The target is superoxide dismutase from Pelovirga terrestris.

Target sequence: METAKMYQLPKLKYDYDAPAPVISEDLLRLHHDKRHAAYVNGANTILQMMNKSREDQADVDTRATFQELSFHIGGHLLHSLLWEHQQTA

Starting binder sequence: SFKESTLDQAKSEFDLVESFLKTKNPSPKSKEYFEKARSNVDRLVEVAESDDESDEADDEALDLYLEIVLNLVLAIKNVNA

Backbone model:
């Protein structure tokens, strides 16, 4: 496997239907398996690109890069906290 | 565009947190943070709908997104306060 995943998608500590009907199983799967996973992967992809650009001494659009990174980290943080608080009700 | 994508993402996260809060009997402090997030979403709608496509508009959209995330995080953390 490739090295250097910086963020990881946390595993849910409960079944996908546990918060139903309040948060449906389908909605929970969408937000965990698709949306949260995409934030994690996007953040890691950007971090890897930044490291490679530094090694190669390549130009980087710093503003756009930090905007995209902040996007993905924000989504990752919010989802991580929501799962934690859903569990502790 | 960045600001349109930012709005779509912010709305999705706002709606998810709203659903979460409706089931938790949130504290007054949690409700306060959630309403601050709503105000930030309303302002982000204005930014995203404007014709201004400058770097400054994208910077404002990012600032609003980060404020939304912060206020949503605080709403969740204070749900049982």
């Amino acid at each position: 496997m490739e090295t250097a995943k910086m963020y990881q998608l946390p595993k849910l500590k409960y079944d996908y239907d546990a918060p139903a009907p309040v948060i449906s199983e389908d909605l929970l799967r969408l937000h965990h398996d698709k949306r949260h996973a995409a934030y994690v992967n996007g953040a890691n992809t950007i971090l890897q690109m930044m490291n490679k650009s530094r090694e190669d001494q390549a130009d980087v659009d710093t503003r756009a890069t930090f905007q995209e990174l902040s996007f993905h980290i924000g989504g990752h943080l919010l989802h991580s906290l929501l799962w934690e608080h859903q569990q502790t009700a | 565009s960045f600001k349109e994508s930012t709005l779509d993402q912010a709305k999705s996260e706002f709606d998810l947190v709203e659903s979460f809060l409706k089931t938790k009997n949130p504290s007054p402090k949690s409700k306060e943070y959630f309403e601050k997030a709503r105000s930030n979403v309303d302002r982000l709608v204005e930014v995203a709908e404007s014709d201004d496509e400058s770097d400054e508009a994208d910077d404002e959209a990012l600032d609003l997104y980060l404020e939304i995330v912060l206020n949503l995080v605080l709403a969740i953390k204070n749900v049982n306060a």

Every structure and every shift in binding described here is a computed prediction, not a measurement.

## Mutant 1: position 24

The change is K to F at position 24, a binder loop residue that rests against the target's A89. This mutant is predicted to bind about as tightly as the starting design, which remains the incumbent. The phenylalanine leaves A89 and only grazes the target's H85, so the ring probably buries too little surface to help.

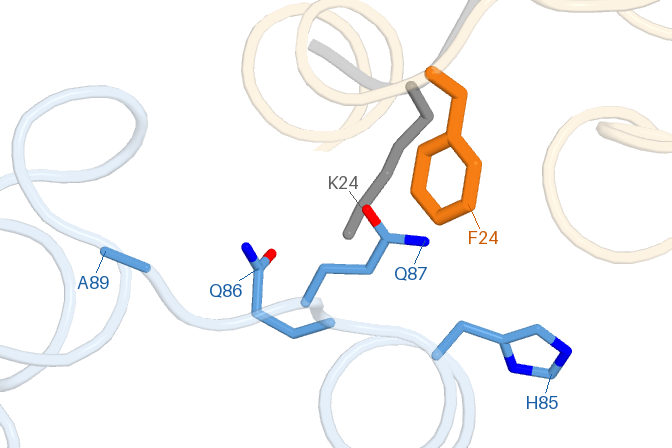
K to F at position 24, with the old side chain in gray, the new one in orange, and target residues H85, Q86, Q87 and A89 in blue. Here and below, any dashes link polar atoms that lie close in one sampled model; only those that persist from model to model count as bonds in the text.

## Mutant 2: position 16

The change is L to F at position 16, in the binder's first helix, where leucine touches the target's H31 and L82. In the modelled complex, this enhances affinity, and the mutant becomes the incumbent. Phenylalanine keeps both contacts and also reaches the target's L27, H79 and W83. The larger ring seems to fill a hydrophobic and aromatic pocket that leucine only partly occupies.

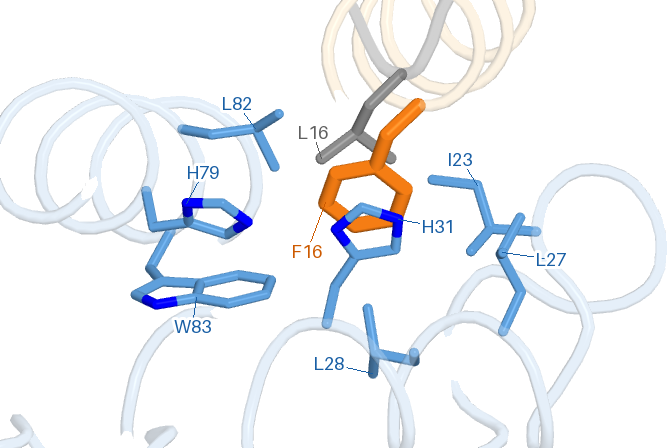
L to F at position 16, among target residues including L27, H31, H79, L82 and W83.

## Mutant 3: position 13

The change is E to R at position 13, in the first helix. The glutamate hydrogen-bonds to the target's Y39 and H79 and lies against Y39 and L78. Placed in the incumbent, arginine seems strongly unfavorable to predicted binding, and it is dropped. It keeps the Y39 bond and reaches the target's G75 but loses H79, while the binder's F16 parts from the target's L27 and W83. A long, positive side chain may unsettle the neighboring pocket.

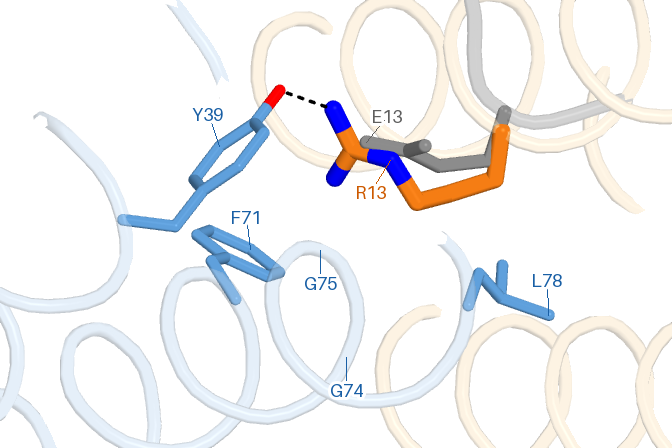
E to R at position 13, with the old binder laid onto the new pose, near target residues Y39, G75 and L78.

## Mutant 4: positions 9, 13 and 58

This mutant combines Q to H at position 9, E to H at position 13 and D to S at position 58. In the incumbent's first helix, Q9 touches the target's F71, and E13 engages the target's Y39, L78 and H79. D58, in the binder's third helix, has no steady partner. Carrying these changes, the modelled complex appears more stable than the incumbent, and all three are kept.

Both histidines hydrogen-bond to the target's Y39 and pack against it, while the serine merely brushes the target's Q67. Compact polar rings plausibly suit a tyrosine, which offers both a hydroxyl and a flat face, but no single change can be given the credit.

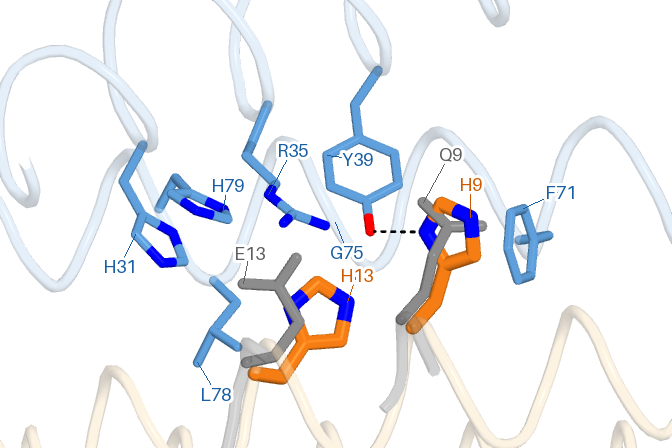
E to H at position 13 and Q to H at position 9, near target residues Y39, F71, L78 and H79.

## Mutant 5: position 24

Consider K to Q at position 24, where the incumbent's lysine now hydrogen-bonds to the backbone of the target's H85. Predicted binding worsens sharply, so lysine stays. Glutamine only skims the target's H85, Q86 and Q87, and the binder's H13 and T23 lose their hydrogen bonds to the target. The missing backbone bond may matter, although phenylalanine is tolerated here in the starting design, where lysine does not make it.

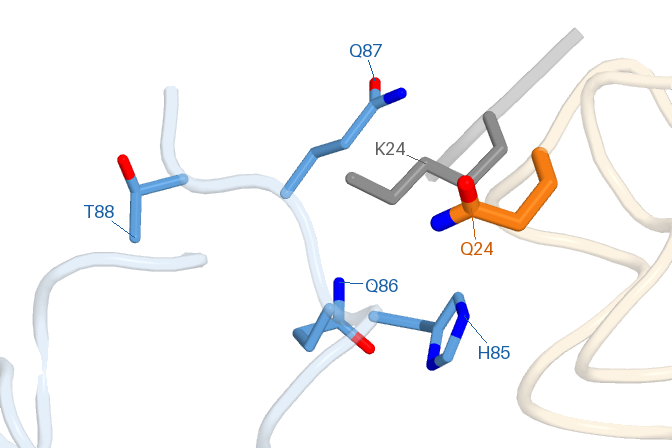
K to Q at position 24, beside target residues H85, Q86, Q87 and T88.

## Mutant 6: positions 20, 72 and 73

The changes are F to Y at position 20, L to A at position 72 and V to T at position 73. The first-helix phenylalanine touches the target's L82, H85 and Q86. From the third helix, the leucine and valine meet the target's L78, and the valine also meets L81. Given these changes, the binder is expected to bind far worse, and none is kept. No reliable bound arrangement emerges, so contacts cannot explain the loss, though smaller or more polar side chains may suit this leucine-rich surface poorly.

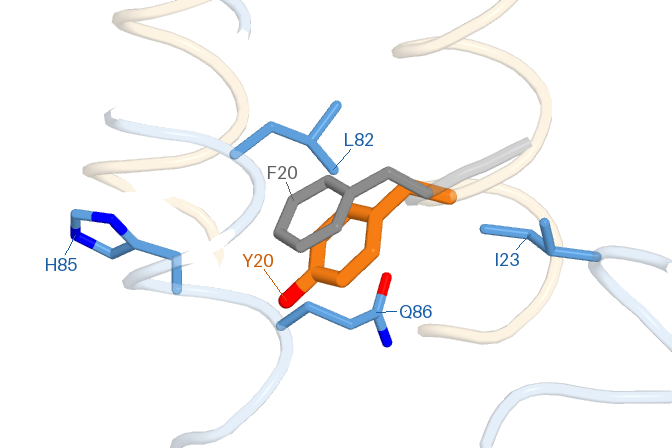
F to Y at position 20, with the mutant laid onto the earlier design's pose, near target residues I23, L82, H85 and Q86.

## Mutant 7: position 13

The change is H to W at position 13, where histidine hydrogen-bonds to the target's Y39 and touches L78. This mutant is predicted to bind much less tightly than the incumbent and is set aside. Its placement on the target is uncertain. Since arginine also fares badly here, the site may lack room for large side chains.

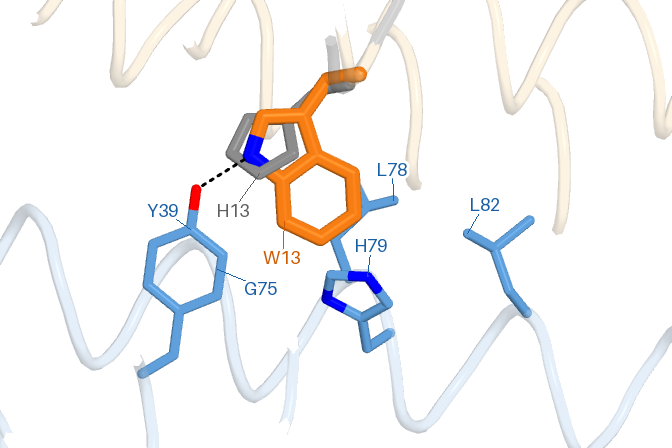
H to W at position 13, with target residues Y39, G75, L78, H79 and L82.

## Mutant 8: position 72

The change is L to I at position 72, where leucine leans on the target's L78. In the computed complex, this greatly reduces affinity, and leucine is retained. Isoleucine still touches L78, although the binder's T23 loses its hydrogen bond to the target's Q86. Branching nearer the backbone might alter helix packing, but the contacts do not explain so large a loss.

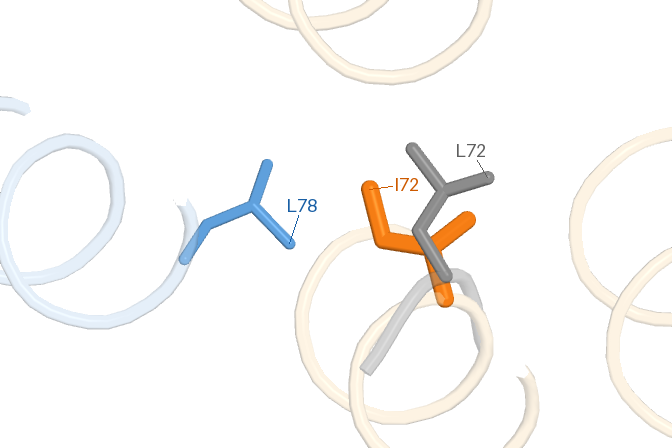
L to I at position 72, next to target residue L78.

## Mutant 9: positions 62, 72 and 77

Three changes fall in the third helix: L to T at position 62, L to M at position 72 and K to Q at position 77. The old residues touch the target's Q67, L78 and, faintly, H85, respectively. Together the changes seem highly unfavorable to predicted binding, and the incumbent stands.

Threonine adds a hydrogen bond to Q67, methionine still meets L78, and glutamine stays peripheral. In the binder's first helix, however, H13, F16 and V17 all lose interactions with the target. The binder may sit differently, though which change is responsible is unclear.

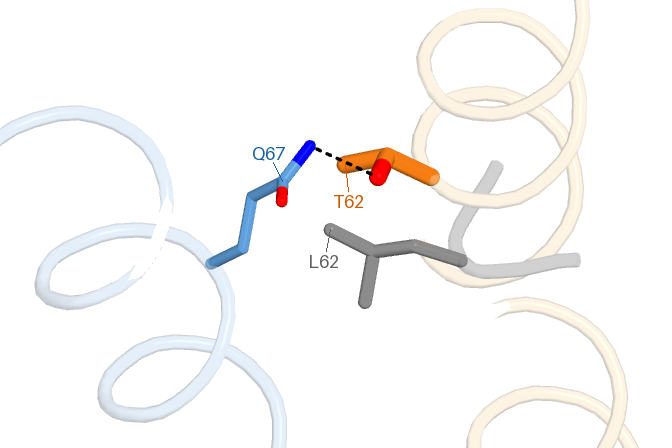
L to T at position 62, next to target residue Q67.

## Mutant 10: position 77

The change is K to E at position 77, where lysine lightly brushes the target's H85. Carrying it, the modelled complex appears about as stable as the incumbent, so lysine remains. Glutamate rests against the target's L81, while the binder's D59 loses a hydrogen bond to the target's Q67. Tolerance of a reversed charge suggests that charge matters little at this edge.

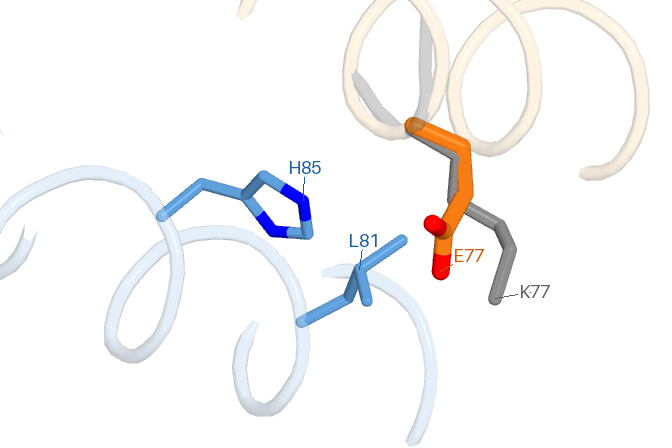
K to E at position 77, beside target residues L81 and H85.

## Mutant 11: positions 16, 17 and 20

Consider F to L at position 16, V to L at position 17 and F to Y at position 20. The binder's F16 fills the pocket around the target's H31 and L82, its V17 touches the target's L78, and its F20 covers the target's L82, H85 and Q86. Predicted binding worsens greatly, and the set is dropped. At position 16, leucine loses the target's L27, H79 and W83, and at position 20, tyrosine loses H85. Undoing the gain of mutant 2 probably contributes, though the other changes may too.

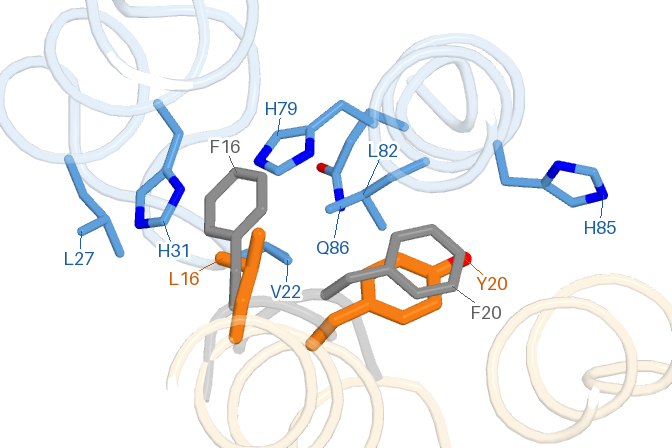
F to L at position 16 and F to Y at position 20, near target residues L27, H31, H79, L82, H85 and Q86.

## Mutant 12: position 17

The change is V to F at position 17, where valine sits against the target's L78. Given this ring, the binder is expected to bind much worse, so valine stays. Phenylalanine reaches the target's L82 as well as L78, but the binder's F16 loses the target's H79, and the binder's T23 and K24 lose their hydrogen bonds to the target. The extra bulk may wedge its neighbors away.

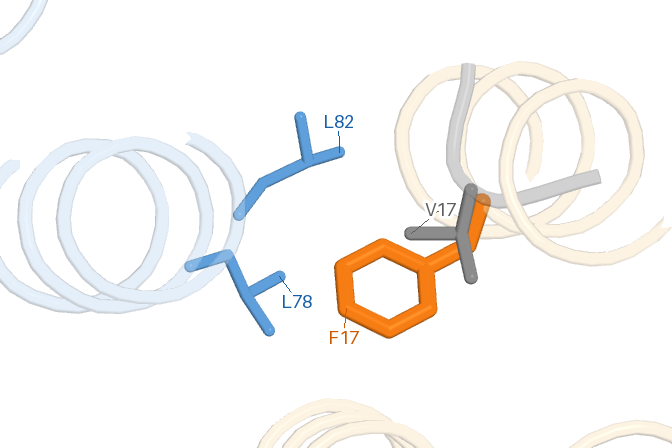
V to F at position 17, beside target residues L78 and L82.

## Mutant 13: position 16

The change is F to S at position 16, whose ring contacts the target's L27, H31, H79, L82 and W83. This mutant is predicted to bind far less tightly than the incumbent and is discarded. Serine makes only glancing contacts, and the binder's H9 lets go of the target's Y39. A small polar residue presumably leaves the pocket mostly empty.

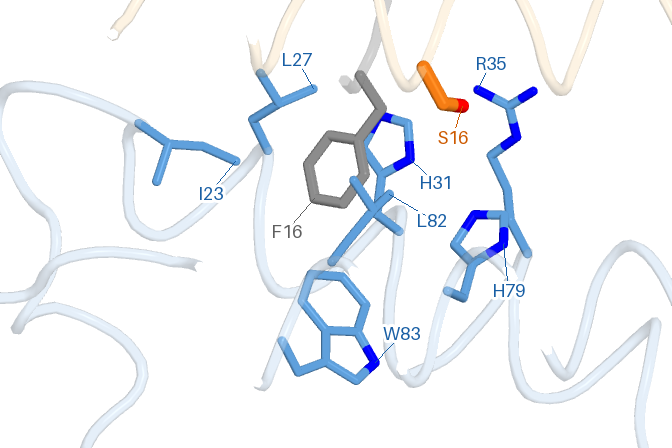
F to S at position 16, among target residues including L27, H31, H79, L82 and W83.

## Mutant 14: position 2

The change is F to L at position 2, at the start of the first helix, where phenylalanine only grazes the target's E68. In the modelled complex, this enhances affinity, and the mutant becomes the incumbent. Leucine has no lasting target contact. Elsewhere, the binder's L62 gains the target's F71, and the binder's D55 leaves the target's R63. These shifts do not clearly explain the gain.

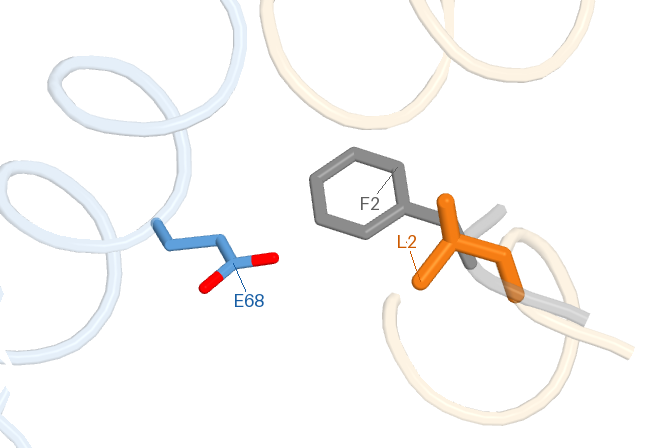
F to L at position 2, with target residue E68.

## Mutant 15: position 66

The change is L to Y at position 66, in the third helix, where leucine lies against the target's S70. Placed in the incumbent, tyrosine seems very unfavorable to predicted binding and is not kept. It hardly reaches S70, and the binder's V69 and V73 lose the target's G74 and L78, respectively. The ring may be too bulky for the helices to lie close together.

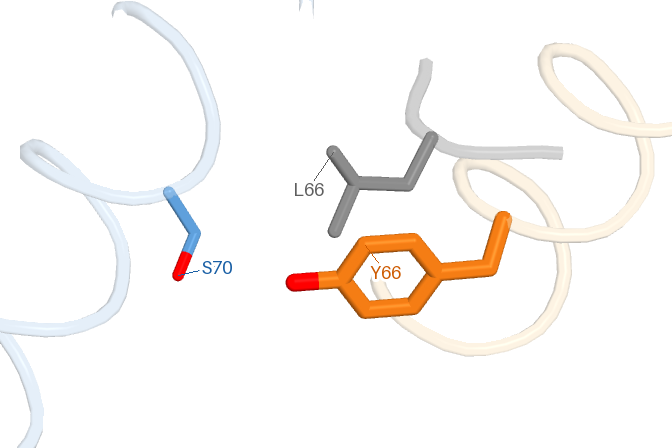
L to Y at position 66, next to target residue S70.

## Mutant 16: positions 16, 73 and 76

The changes are F to Y at position 16, V to M at position 73 and I to Y at position 76. The phenylalanine occupies its pocket, the valine touches the target's L78 and L81, and the third-helix isoleucine touches the target's L81, L82 and H85. Carrying all three changes, the computed complex appears far less stable than the incumbent, which stands. No dependable binding geometry is found. Each replacement is larger, so crowding is plausible, but none is tested alone.

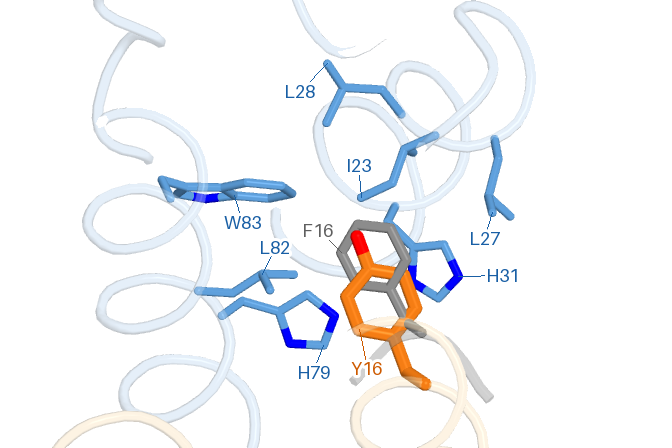
F to Y at position 16, among target residues including L27, H31, H79, L82 and W83.

## Mutant 17: positions 22, 72 and 76

Consider K to N at position 22, L to W at position 72 and I to T at position 76. The first-helix lysine skims the target's V22, the leucine meets its L78, and the isoleucine covers its L81, L82 and H85. Predicted binding worsens steeply, and the changes are dropped. The mutant cannot be placed with confidence, so crowding by tryptophan and lost hydrophobic cover from threonine remain conjectures.

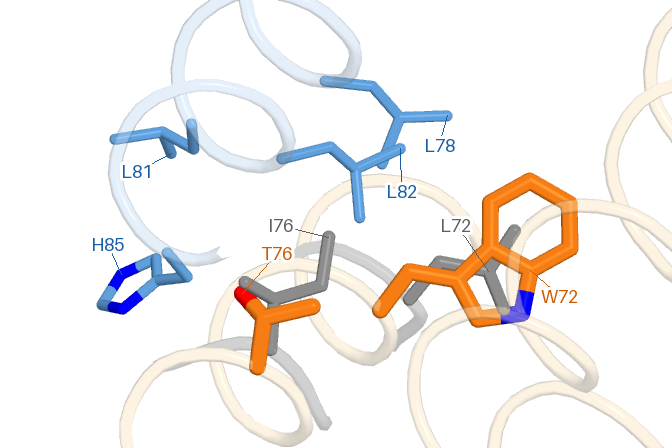
I to T at position 76 and L to W at position 72, with target residues L78, L81, L82 and H85.

## The resulting design

The best design is mutant 14, which is predicted to bind far better than the start. It carries F to L at position 2, Q to H at position 9, E to H at position 13, L to F at position 16 and D to S at position 58.

Final binder sequence: SLKESTLDHAKSHFDFVESFLKTKNPSPKSKEYFEKARSNVDRLVEVAESDDESDEASDEALDLYLEIVLNLVLAIKNVNA

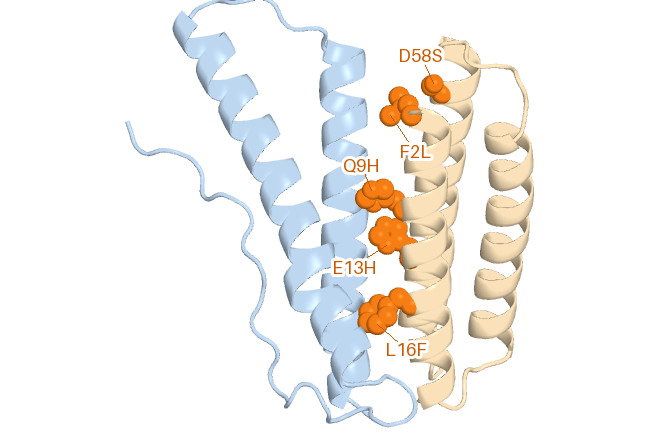
The whole final complex, with the target in pale blue, the binder in pale orange and side chains that differ from the start as orange spheres.

## What the predictions favor

The predictions favor a binder whose first and third helices share the target's hydrophobic stretch of L78, L81 and L82. The clearest preference is for phenylalanine at binder position 16, which fills its pocket better than leucine or serine. Histidines at positions 9 and 13 engage the target's Y39, though their support comes from a combined mutant. Leucine is favored over phenylalanine at position 2, for no evident reason.

Around these, the predictions favor keeping the binder's snug hydrophobic residues V17, L66 and L72, where even isoleucine is a poor substitute for the last. The binder's F20, L62, V73 and I76 also line the interface, but are varied only in combinations. Lysine at position 24 is worth keeping where it bonds to the backbone of the target's H85, while position 77 accepts either charge.

The changes to avoid are large side chains at binder positions 13, 17 and 66 and small ones at position 16. A new local contact is no guarantee of better predicted binding, particularly when it comes with a looser fit of the binder's F16 or the loss of hydrogen bonds to the target's Y39, H85 and Q86.